How does a helical minibinder get a grip on a surface that is part grease and part charge? This site on a bacterial methyltransferase type 11 mixes leucines and valines with acidic side chains, arginines and the polar backbone of a β-strand.

Target sequence: MRLEKNGLPANYFKRYDESDDRGFYLYPRLTAHIDDAASAATSQLFRELLPPGGRILDLMSSFVSHMPPEIAYDEVIGLGLNEEEMRNNAQLNACVIHDLNKQPRLPFDDASFDGAVCTVSVQYLTRPIEVFAEVGRVLRPGSPFIVTFSNRCFPSKAVQIWVNTSDAQHSILVRRYFELASCFEEIVTLDRSPRRWLSDPLYAVVGVTERA

Starting binder, 72 residues: MEDEERIRQYAREADDLDAEYQPVMVRRVKGEPDPEAQERLIRKLEAALARYSGFPNYLVSFLEDMLRQARR

The two are predicted to dock like this:
Amino acid sequence: MRLEKNGLPANYFKRYDESDDRGFYLYPRLTAHIDDAASAATSQLFRELLPPGGRILDLMSSFVSHMPPEIAYDEVIGLGLNEEEMRNNAQLNACVIHDLNKQPRLPFDDASFDGAVCTVSVQYLTRPIEVFAEVGRVLRPGSPFIVTFSNRCFPSKAVQIWVNTSDAQHSILVRRYFELASCFEEIVTLDRSPRRWLSDPLYAVVGVTERA
Amino acid sequence: MEDEERIRQYAREADDLDAEYQPVMVRRVKGEPDPEAQERLIRKLEAALARYSGFPNYLVSFLEDMLRQARR
């Protein structure tokens, strides 16, 4: 089904709670968000990598998109299930209610975005390779997709491979999503932990759509 | 306690190498590579791996991952 085409075992993406995700996201989940130091590190990464003045897709968006406040973007579009959180996210110009675990097809045209981000939520994708391929489709050539994650998750809704593996293995897994989506080059892994040995970590895997 | 000091030294050197690694990788993502900085980083990573070859794999893998990425 989802994963036979992409070369990863389908059981990687089983979850403890397979109930409809909309029920899980009806209430704000403040305990799952990253702390202020990790948020600042995320903003700094976006400052370095997202094109100013560009059209940016915030995948699986919520209360805050972590965009650096001093940089003007043409448009920041949120996509996710948390409608109330997205409506209260002052950094979004628009939002789209969309369940990527039911429909990985993105409701956007080819090559219509200059960058995309997925902040501390990749662990909840049950069809990640299809989603990454769709992100590649909607990004213009040479555009970054920045995926960040930490060591916290809701174990009931995170995919089993994520729950059962280490931080290093999480980075390897996310790199595989980029590779199997087959539309990214220059896939790099970065450790942006604010205090690598003292606080919650922040990791990134970044891919750039093929320039040719 | 000498083992503890060697681990602290390793962590400091690993942090210094990561500080060089970050801008090399960021420039590659932006399509603006710096081959001279990349080659210097590779040589420093290779030398560090030789110095710490006896360390546990979970520590050494941090440097090995950076080297693998820098060489790509």

The structures here are computed, and every effect on binding comes from a calculation, not a measurement. Each candidate is made from, and compared with, the working design, meaning the best so far. Mutations are always in the binder.

## Candidate 1: Position 21

Q: Tyr21, in helix 1, hydrogen-bonds to the backbone of target Thr189. What does Tyr21 to Arg do?

A: It ranks worse, and the binder can no longer be placed with confidence. A flexible, charged chain is probably a poor substitute for an aromatic ring here.

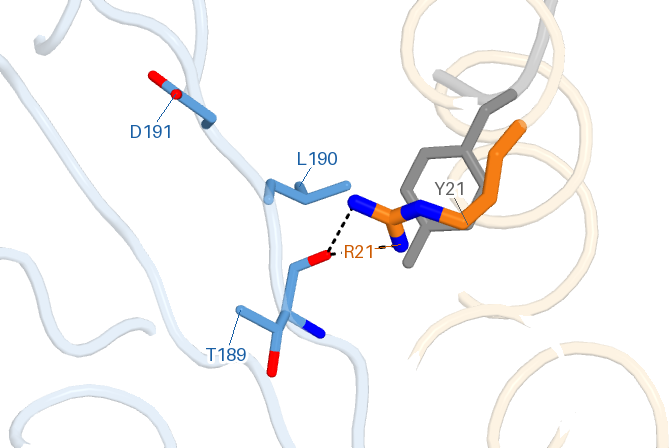
Tyr21 to Arg near target Thr189, Leu190 and Asp191, with the old side chain gray, the new one orange and target residues blue. Throughout, dashed lines are the polar contacts of just the one model drawn; the text counts only contacts that most of the models share.

## Candidate 2: Positions 11, 15, 31 and 72

Q: Ala11 has no steady partner, Asp15 forms a salt bridge with target Arg196, Gly31 grazes target Arg211, and Arg72 lies against target Arg175. What about combining Ala11 to Leu, Asp15 to Trp, Gly31 to Tyr and Arg72 to Asp?

A: The predicted loss is large. No reliable complex emerges, and the blame cannot be pinned on any one mutation.

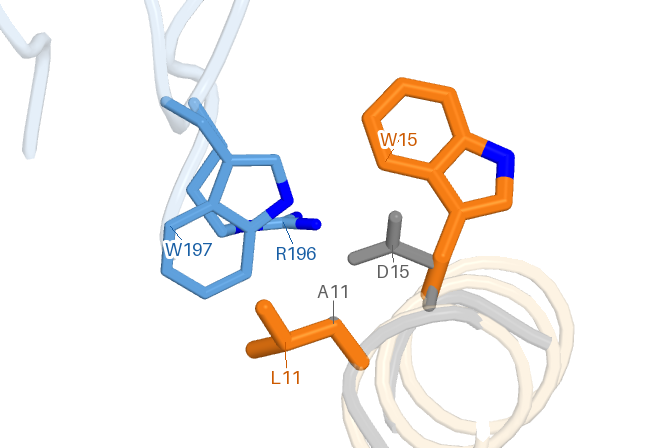
Asp15 to Trp and Ala11 to Leu, overlaid on the earlier design's pose, near target Arg196 and Trp197.

## Candidate 3: Position 18

Q: Asp18 also pairs with target Arg196. How does Asp18 to Ala fare?

A: The calculation disfavors it and leaves the binding mode uncertain. This spot may need a polar group, which alanine's methyl cannot supply.

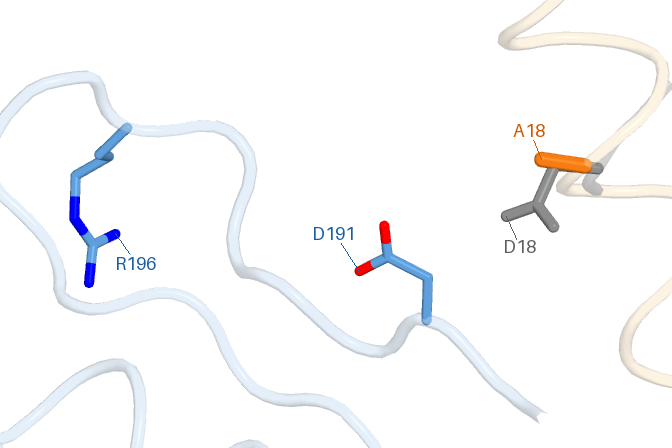
Asp18 to Ala beside target Asp191 and Arg196.

## Candidate 4: Position 28

Q: Arg28 makes a salt bridge to target Glu186. What follows from Arg28 to Asn?

A: Binding is predicted to be worse, with no dependable placement. Short, neutral asparagine presumably cannot replace the charge pairing.

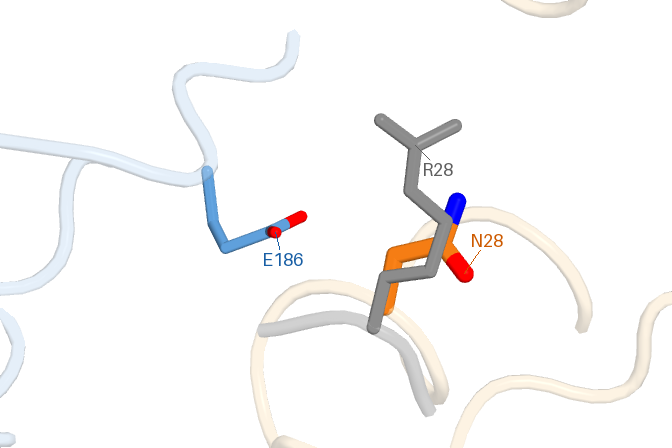
Arg28 to Asn beside target Glu186.

## Candidate 5: Position 29

Q: Val29 sits against a hydrophobic patch of target Leu49, Val188, Val206 and Val208, and its backbone hydrogen-bonds to target Arg211. What does Val29 to Leu bring?

A: A predicted gain, so Leu29 joins the working design. It touches the same patch, and its extra carbon may fill the space more fully. The gain comes although the Arg211 bond drops out, as do the contacts of binder Met25 with target Leu190 and binder Val26 with target Leu49.

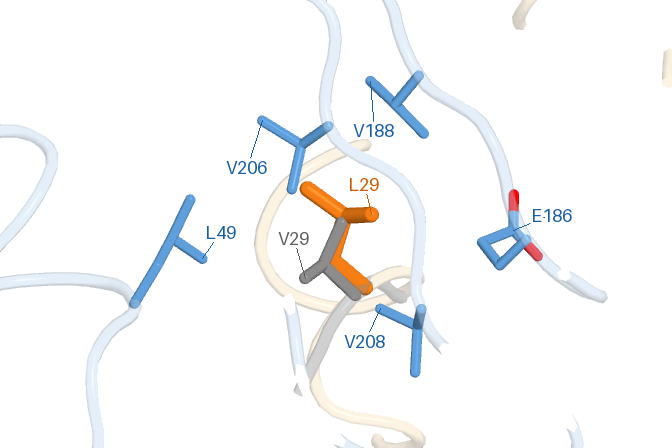
Val29 to Leu among target Leu49, Glu186, Val188, Val206 and Val208.

## Candidate 6: Position 28

Q: Arg28 now rests against target Glu186 as well as pairing with its charge. How does Arg28 to Leu compare?

A: It ranks worse. Leucine still touches Glu186 but makes no salt bridge, and binder Gln69 and Arg72 lose packing contacts. Taken with the asparagine result, this suggests that the positive charge matters.

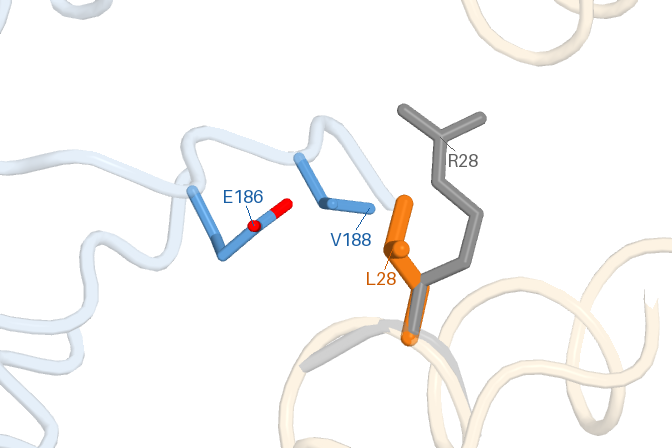
Arg28 to Leu near target Glu186 and Val188.

## Candidate 7: Position 30

Q: Lys30 donates a hydrogen bond to the backbone of target Glu48. Does Lys30 to Arg make a difference?

A: The ranking is about the same, so lysine stays. Arginine makes the same bond, suggesting that either donor serves. Elsewhere, binder Asp18 loses its salt bridge to target Arg196.

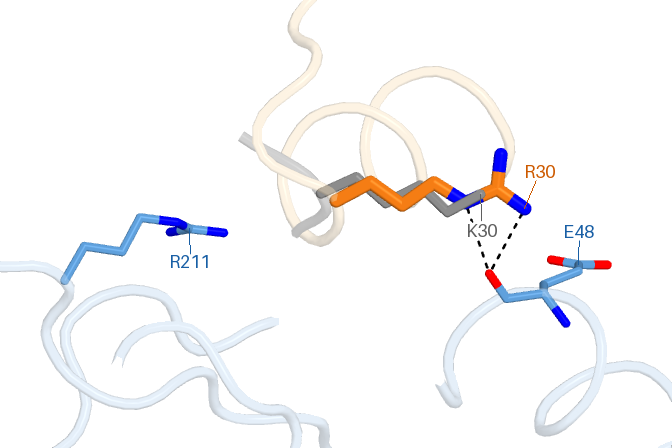
Lys30 to Arg near target Glu48 and Arg211.

## Candidate 8: Position 18

Q: In the working design, Asp18 lies against target Arg196 and forms a salt bridge with it. What happens with Asp18 to Asn?

A: It is predicted to bind far better, and Asn18 is carried forward. The amide trades Arg196 for a hydrogen bond to the backbone of target Asp191. Binder Tyr21 also gains contact with target Leu190, and binder Leu29 with target Glu186. Unlike aspartate or alanine, asparagine has a side-chain donor, which may explain the gain. Removing a negative charge near Asp191 could also help.

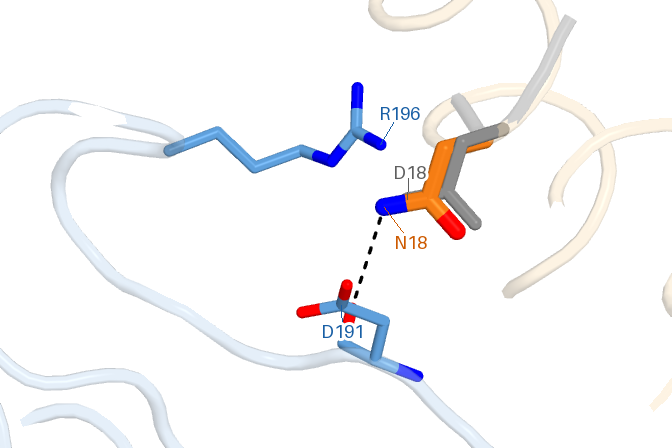
Asp18 to Asn with target Asp191 and Arg196.

## Candidate 9: Position 21

Q: Tyr21 now touches target Leu190 while bonding to the backbone of target Thr189. Tyr21 to Phe removes its hydroxyl, to what effect?

A: The calculation favors it, and Phe21 is kept. The hydrogen bond goes, the ring stays on Leu190, and binder Met25 regains contact with that leucine, while binder Arg72 eases off target Arg175. Since arginine was disfavored at position 21, the ring seems to be the useful part.

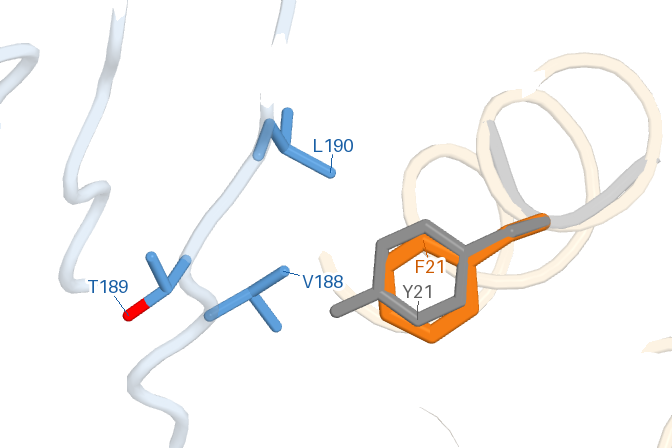
Tyr21 to Phe alongside target Val188, Thr189 and Leu190.

## Candidate 10: Position 22

Q: Gln22 lies against target Leu190 and Arg192, hydrogen-bonding to that arginine and to the backbone of target Asp191. How does Gln22 to Glu rank?

A: Far worse. Glutamate keeps the backbone bond and forms a salt bridge with Arg192, but binder Phe21 and Met25 both lose touch with Leu190. The new charge pair may not repay the lost packing and the cost of putting an acid beside Asp191.

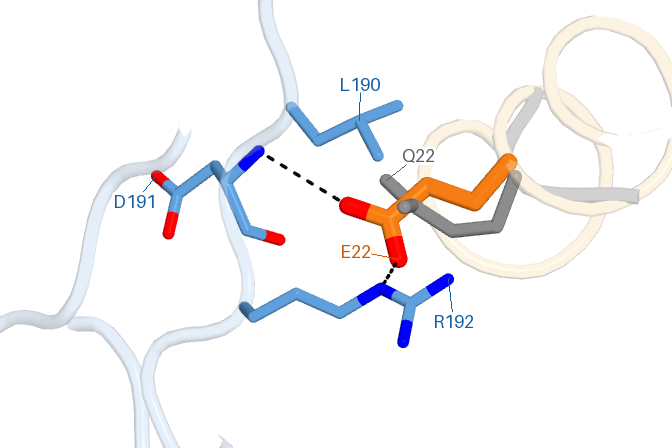
Gln22 to Glu with target Leu190, Asp191 and Arg192.

## Candidate 11: Position 72

Q: Arg72, at the binder's tail, sits near another positive charge, target Arg175. What does reversing it, Arg72 to Glu, do?

A: Predicted binding is essentially unchanged, and Arg72 stays. A salt bridge to Arg175 does form, but at a chain end that is probably mobile and wet, it may be worth little.

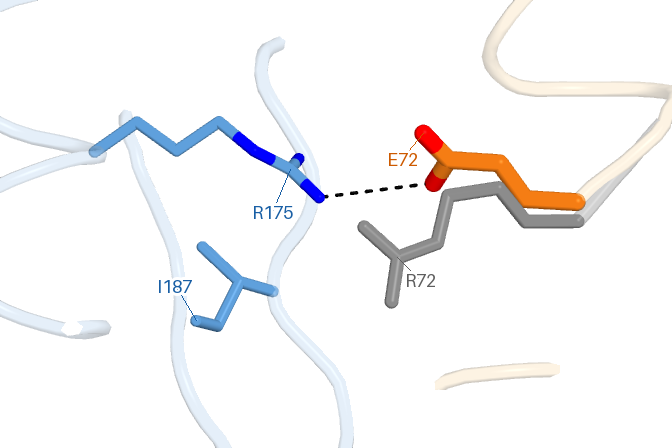
Arg72 to Glu near target Arg175 and Ile187.

## Candidate 12: Position 22

Q: Gln22 still reaches target Leu190, Asp191 and Arg192. What about a shorter amide, Gln22 to Asn?

A: It ranks about level, so glutamine remains. Asparagine keeps only the bond to the Asp191 backbone, which suggests that a neutral amide making this bond is enough.

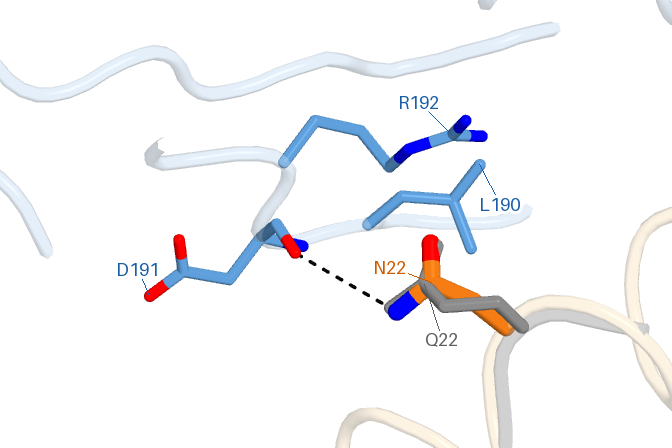
Gln22 to Asn beside target Leu190, Asp191 and Arg192.

## Candidate 13: Position 26

Q: Val26 only brushes target Glu48, Leu49 and Arg192. What comes of Val26 to Tyr?

A: A large predicted loss, and the model settles on no trustworthy arrangement. The ring may be too bulky for the available gap.

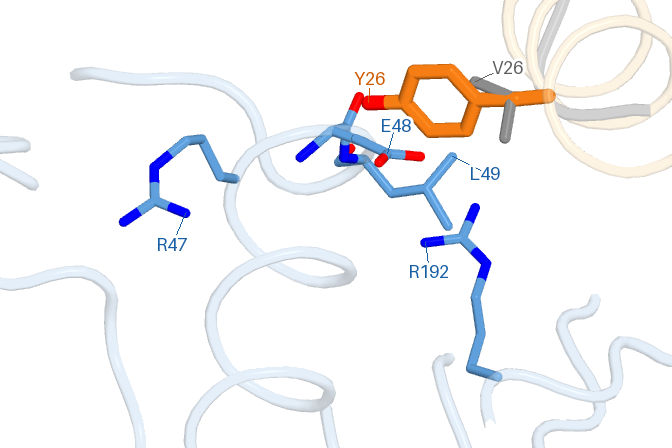
Val26 to Tyr, overlaid on the earlier design's pose, near target Arg47, Glu48, Leu49 and Arg192.

## Candidate 14: Positions 6, 26, 57 and 71

Q: Val26 makes only glancing contact, and binder Arg6, Asn57 and Arg71 have no steady target partners. How do Arg6 to Leu, Val26 to Ile, Asn57 to Glu and Arg71 to Gln fare together?

A: The set ranks better, and all four enter the working design. Ile26 settles against target Leu49, while binder Gln22 loses its packing against target Arg192. The other new residues make no steady contact. Isoleucine's modest extra reach is a plausible cause, but no candidate tests it alone.

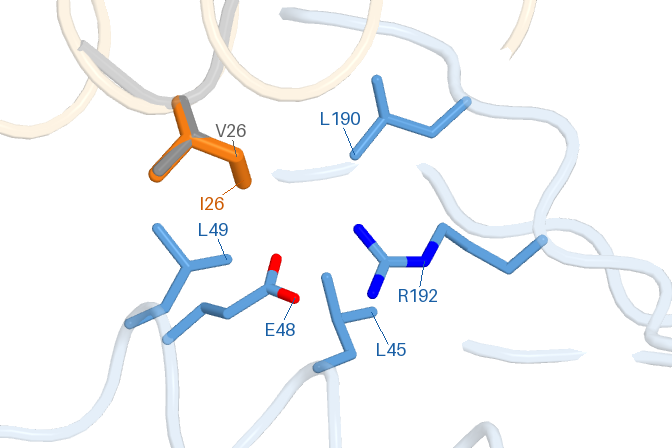
Val26 to Ile among target Leu45, Glu48, Leu49, Leu190 and Arg192.

## Candidate 15: Position 69

Q: Gln69, in helix 3, rests on target Thr189 and hydrogen-bonds to its backbone. What is the effect of Gln69 to Ser?

A: It is predicted to bind worse, so Gln69 stays. Serine makes no lasting contact, probably because it is too short to reach the strand. Binder Asp15 regains its salt bridge to target Arg196, apparently without making up the difference.

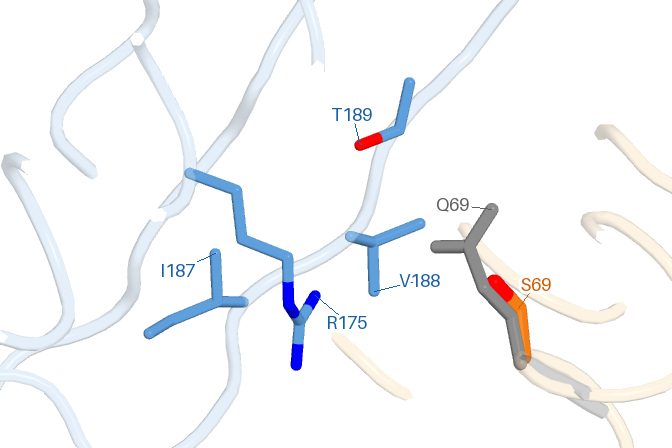
Gln69 to Ser near target Arg175, Ile187, Val188 and Thr189.

## What this target wants

The best design is candidate 14, which ranks far better than the start and has a confidently predicted interface. It carries Leu6, Asn18, Phe21, Ile26, Leu29, Glu57 and Gln71.

Final sequence: MEDEELIRQYAREADDLNAEFQPVMIRRLKGEPDPEAQERLIRKLEAALARYSGFPEYLVSFLEDMLRQAQR

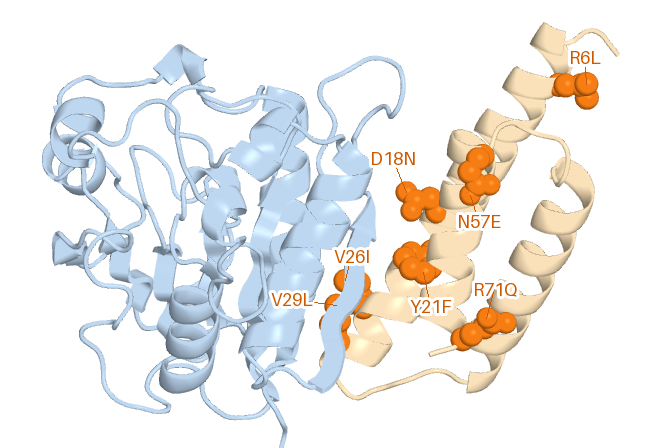
The final complex, with the target pale blue, the binder pale orange and side chains that differ from the start as orange spheres.

The predictions favor a hydrophobic face on helix 1: binder Phe21 and Met25 against target Leu190, binder Ile26 against target Leu49, and binder Leu29 on the patch of target Leu49, Val188, Val206 and Val208. Beside that face, they favor neutral amides that reach the target's backbone, with binder Asn18 and Gln22 bonding to target Asp191 and binder Gln69 to target Thr189. The charge with the clearest support is binder Arg28, opposite target Glu186.

The calculations argue against an acid at binder position 18 or 22, arginine at 21, a much shorter side chain at 18 or 69, and a bulky ring at 26. A new salt bridge alone is no sign of a predicted gain here, where well-sized nonpolar groups and well-placed amides appear to count for more.